# Reading a minibinder's interface with an MSMEG_0570 family protein

The target is an MSMEG_0570 family nitrogen starvation response protein from Betaproteobacteria. The site is a mostly helical surface with loops at its edges, and a 76-residue minibinder faces it with its second and third helices.

Target sequence: MPVVRFDVMWPDATVMKCQSPSTVIRNFLHEGQRVSLSEFLKISELGLSAASERVREKYGFACSAAIDQLEIILAKATDFQGWEAAVVQVIRMD

Starting binder: MSEAEKKAAQRRIRKLMKRYMKEFKKLKKKLSGRALEEKAYKYRLAALRLAVAHAKDDEAINIFLAFMLRVRRLMQ

Predicted structure:
Amino acid sequence: MPVVRFDVMWPDATVMKCQSPSTVIRNFLHEGQRVSLSEFLKISELGLSAASERVREKYGFACSAAIDQLEIILAKATDFQGWEAAVVQVIRMD
Amino acid sequence: MSEAEKKAAQRRIRKLMKRYMKEFKKLKKKLSGRALEEKAYKYRLAALRLAVAHAKDDEAINIFLAFMLRVRRLMQ
Repeated sequence: MPVVRFDVMWPDATVMKCQSPSTVIRNFLHEGQRVSLSEFLKISELGLSAASERVREKYGFACSAAIDQLEIILAKATDFQGWEAAVVQVIRMD
Repeated sequence: MSEAEKKAAQRRIRKLMKRYMKEFKKLKKKLSGRALEEKAYKYRLAALRLAVAHAKDDEAINIFLAFMLRVRRLMQ
């Protein structure tokens, strides 16, 4: 099962090491990409849910890895509520 | 969104998550193995999608996160 790793820099400059269980995530997130926090959450949900569904299609059963990653992203995002111009950057994509 | 509209949305979300948990617990009594894992996956994904839709409301997000944590604990 291919794993795509990507690093996200949050508005406070902390770096989160993320993973997707499918290369389909590359259709949604790109190295160097800078987006608002809300756009990042939308793109991440779309990309990680697509990755999760790709794994279900390929292997015939649910894999929690993408959903676990999305949950971690969502929880971290709550740290930045009320920030006027919160920007998230994808600083590395394998 | 006004304070009243936020609180109304939060109440609806709390009711929905309680309904999802009730439904999932009933399924857990009937299902096991992959069939149960499939249902847990679907409920967690539905809650995550709703959480993203309410991303600007911290309290709403926390309700969804609490639901997802409870599903994970039941699967352990």

Each step makes a mutation in the parent, the best binder so far. All structures and outcomes here are predictions, with no affinity measurements behind them.

## V52E

Can glutamate replace the binder's Val52, which rests against target Leu41, Lys42 and Glu45 from helix 2? The variant scores far below the parent and cannot be placed reliably on the target. A negative charge pressed against target Glu45 is a likely cause.

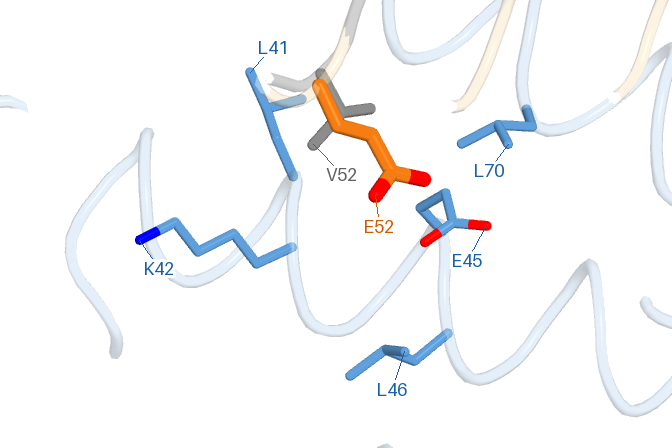
V52E laid onto the parent's pose, with the old side chain gray, the new one orange, and target Leu41, Lys42, Glu45, Leu46 and Leu70 blue. Here and below, any dashes link polar atoms that lie close in one sampled model; a bond that most other predictions lack is treated as absent in the text.

## A51E

Next door, binder Ala51 only grazes target Leu74. What does glutamate do here? The modelled interaction gets much weaker. Glu51 presses against Leu74, while binder Leu65 loses target Ala75. The larger, charged side chain may push the helices out of position.

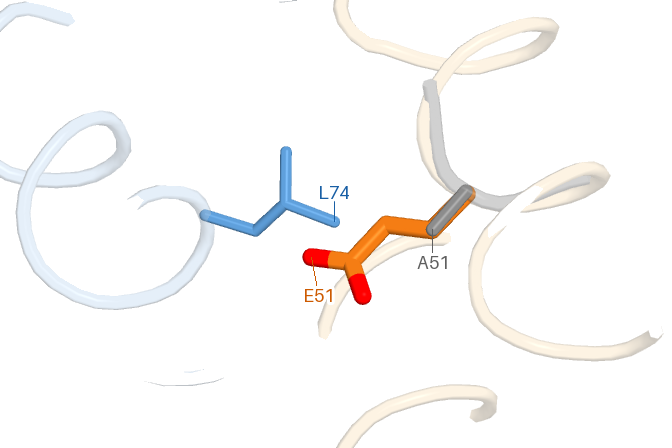
A51E beside target Leu74.

## R49E

Arg49, on binder helix 2, forms a salt bridge with target Glu45. What if its charge is reversed? The mutation is predicted to be harmless, though not helpful, so the parent stays. Glu49 hardly reaches Glu45, suggesting that the bridge contributes little and the acids can avoid each other.

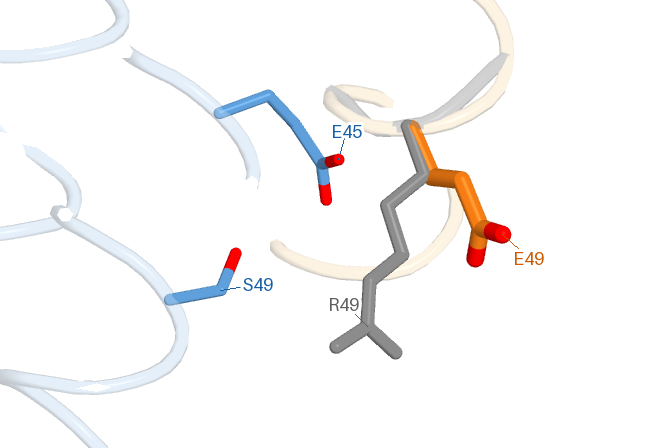
R49E near target Glu45 and Ser49.

## R72E

How does the same reversal fare on helix 3, where binder Arg72 pairs with target Glu71? It comes out behind in the prediction. Glu72 sits close to target Asp68 and Glu71, so repulsion probably replaces attraction.

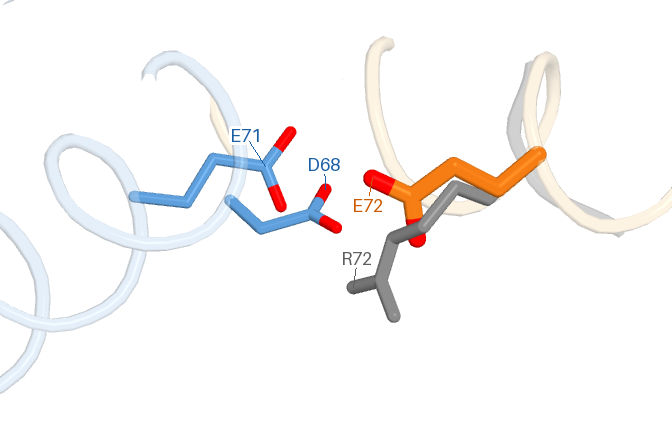
R72E with target Asp68 and Glu71.

## D58K

Binder Asp58, early in helix 3, lies against target Gln81. What happens with lysine? The modelled interaction gets stronger, and D58K joins the parent. Lys58 keeps the Gln81 contact and also reaches target Thr78. Both partners are uncharged, so length may matter more than the switch in charge.

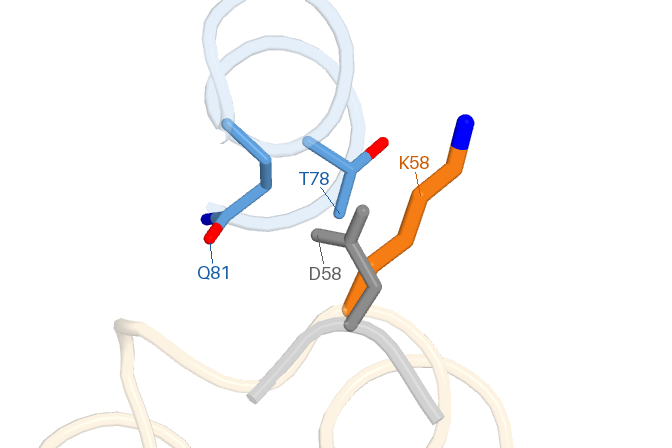
D58K with target Thr78 and Gln81.

## L48K

Does lysine suit the place of binder Leu48, which nestles among target Ile67, Leu70 and Glu71 from helix 2? This variant underperforms badly in silico, and its position on the target is uncertain. Burying a charge against hydrophobic side chains likely costs more than the nearby glutamate can repay.

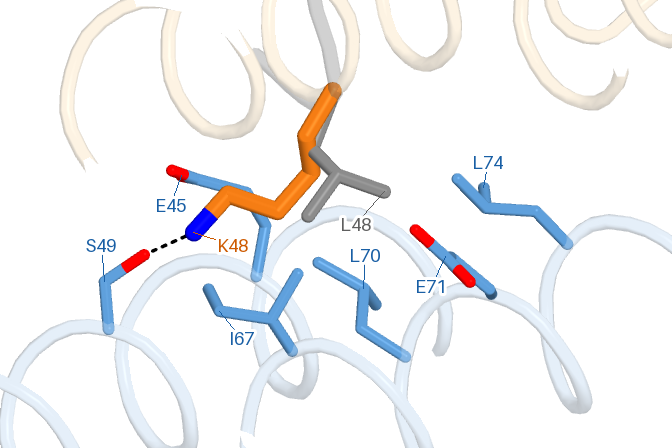
L48K amid target Glu45, Ser49, Ile67, Leu70, Glu71 and Leu74.

## L65S

On helix 3, binder Leu65 covers target Glu71, Leu74 and Ala75. Will serine do? It scores below the parent. Ser65 makes no lasting target contact, and binder Lys58 loses target Gln81. Serine seems too short and polar to cover this patch.

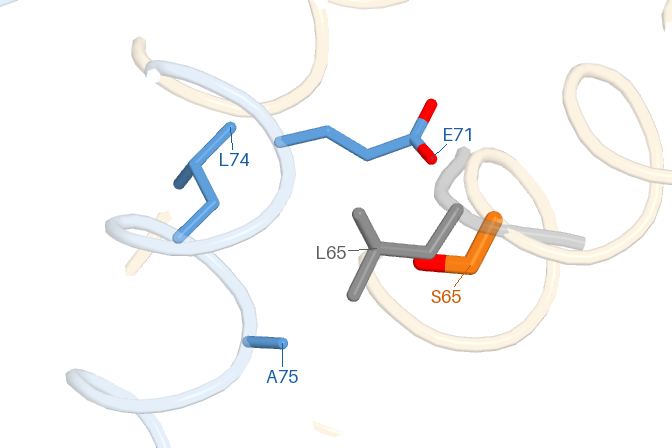
L65S opposite target Glu71, Leu74 and Ala75.

## L45R

Binder Leu45, on helix 2, brushes target Glu45, Ser49 and Ile67. What does arginine bring? The prediction is about level, and the parent is kept. Arg45 leans on target Ile67 and Glu53 and forms a salt bridge with the latter. The cost of restraining arginine and stripping away its water may cancel that gain.

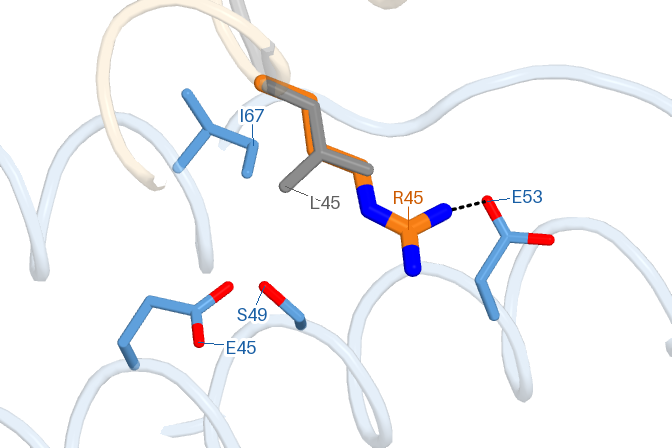
L45R with target Glu45, Ser49, Glu53 and Ile67.

## A51L

What if binder Ala51, with its light touch on target Leu74, becomes leucine? The variant comes out far behind in the prediction. Leu51 meets Leu74, but the backbone hydrogen bond to target Gln81 moves from binder Ala55 to Lys56, and binder Arg49 loses its close fit against target Glu45. Since glutamate and leucine both fare poorly, size is the likely problem.

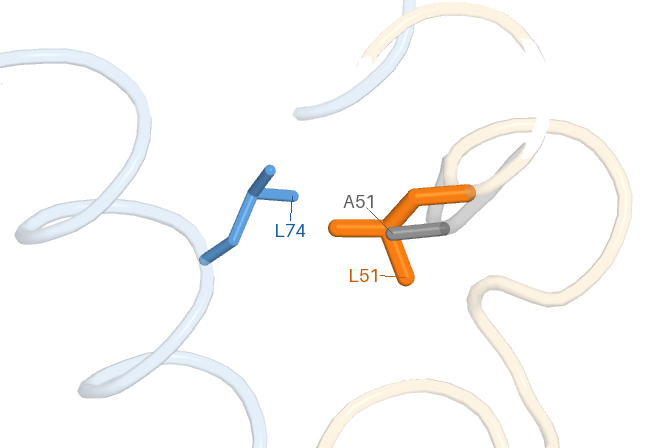
A51L beside target Leu74.

## F64V

Binder Phe64, on helix 3, has no persistent contact with the target. Does valine make a difference? It outperforms the parent in silico, and F64V is carried forward. Val64 makes no consistent contact either, but binder Leu48 gains one with target Leu74. The effect is presumably indirect, perhaps through how the binder's helices settle together.

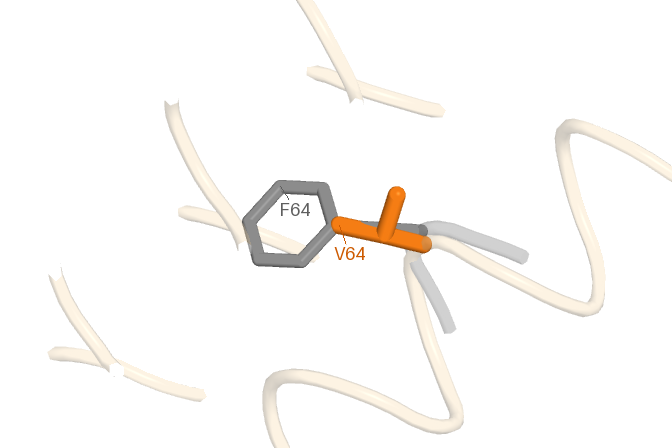
F64V, with no target residue close enough to show.

## L65Q

In this parent, binder Leu65 rests on target Leu74 and Ala75. Can glutamine stand in? The swap is predicted to be harmful. Gln65 only skims both residues. Glutamine offers more length than serine, so the two results together point to a need for hydrophobic character.

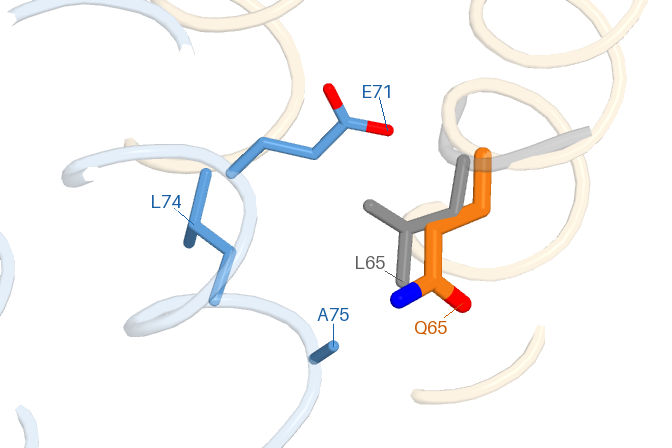
L65Q opposite target Glu71, Leu74 and Ala75.

## D57N

Asp57, in the loop between binder helices 2 and 3, just reaches target Gln81. What does removing its charge do? The variant scores about even with the parent and is not kept. Asn57 has the same faint contact, probably too peripheral to matter, although binder Leu65 loses its fit against target Leu74.

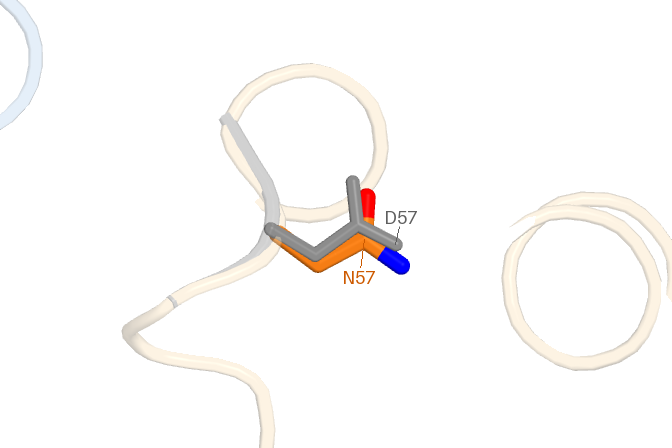
D57N, with no target residue near enough to draw.

## R44Y

From helix 2, binder Arg44 lies along target Ile67 and forms salt bridges with Asp68 and Glu71. How does tyrosine compare? The modelled interaction gets weaker. Tyr44 keeps the Ile67 contact but cannot form the bridges. Binder Arg72 now pairs with target Asp68, and binder Val52 meets target Leu41, but these apparently do not make up for the missing charge.

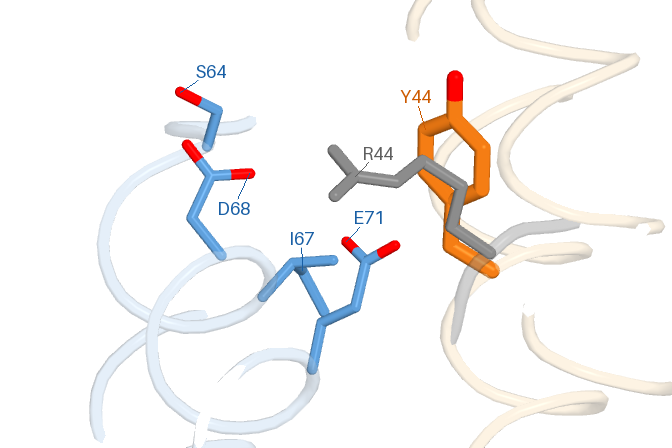
R44Y with target Ser64, Ile67, Asp68 and Glu71.

## K56A

The binder's loop residue Lys56 grazes target Ser38 and Gln81. What if it is trimmed to alanine? The prediction hardly moves, and the parent stands. Ala56 still brushes Gln81, while binder Leu65 slips off target Leu74. The lysine side chain seems to add little.

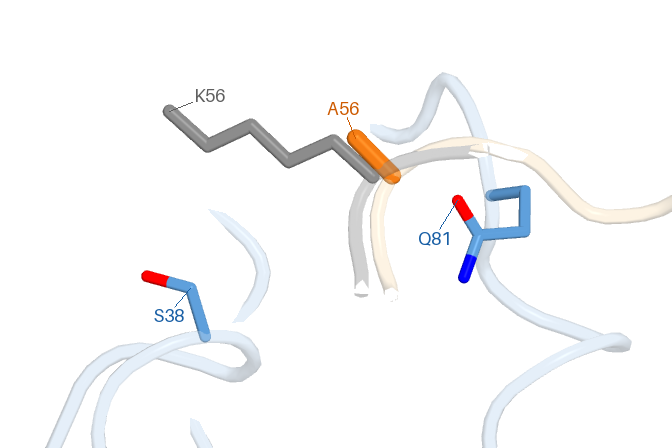
K56A near target Ser38 and Gln81.

## R34L

Binder Arg34, on helix 2, leans on Phe61 in a target loop. How does leucine fare against that ring? It scores roughly level with the parent and is not adopted. Leu34 keeps the contact, which suggests that either side chain offers enough hydrocarbon surface.

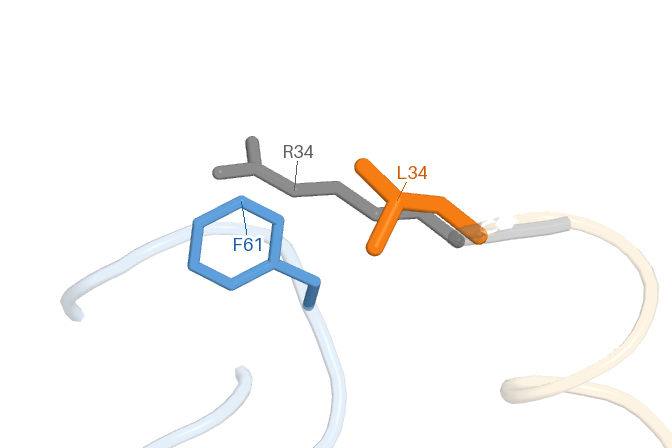
R34L beside target Phe61.

## M68L

Can leucine replace binder Met68, which sits against target Glu71 from helix 3? The mutation is predicted to be neutral, leaving the parent in place. Leu68 holds the same contact, while binder Val52 gains target Leu41 and binder Leu65 loses target Leu74. These similarly sized nonpolar side chains appear interchangeable here.

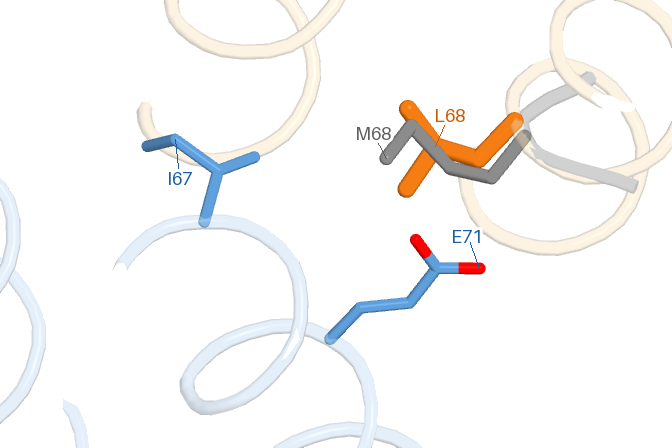
M68L near target Ile67 and Glu71.

## D58K+F64V

The best design of the series carries D58K+F64V. It comes out far ahead of the starting binder in the prediction, with a confidently modelled interface.

Final binder: MSEAEKKAAQRRIRKLMKRYMKEFKKLKKKLSGRALEEKAYKYRLAALRLAVAHAKDKEAINIVLAFMLRVRRLMQ

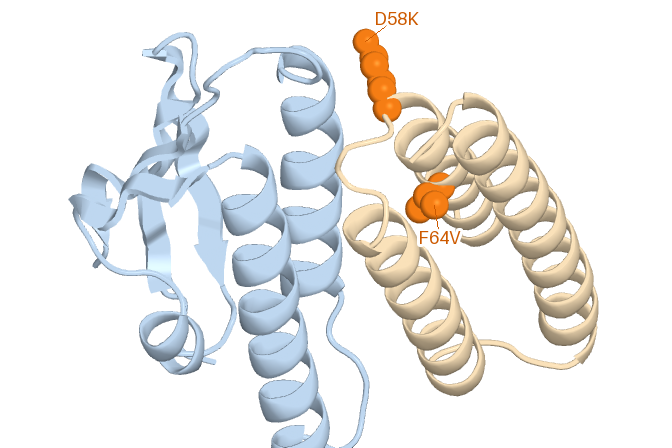
The final complex, with the target pale blue, the binder pale orange and the D58K+F64V side chains as orange spheres.

## What this target wants from a binder

The predictions favor a hydrophobic center. Binder Leu48 covers target Leu70 and Leu74, Val52 fits against target Lys42, Glu45 and Leu74, and Leu65 meets target Leu74 and Ala75. Charged or polar replacements are best avoided at all three. Binder position 51 appears to need something as small as alanine.

Beside this center, target Asp68 and Glu71 favor positive partners, supplied by binder Arg44 and Arg72. Removing the first charge or reversing the second weakens the modelled interaction. Salt bridges are not all equal, though: losing the one to target Glu45 or adding one to target Glu53 changes little.

On helix 3, the predictions prefer lysine to aspartate at binder position 58, where it reaches target Thr78 and Gln81, and valine to phenylalanine at position 64, away from direct contact. Binder positions 34, 45, 49, 56, 57 and 68 each tolerate the one replacement tried.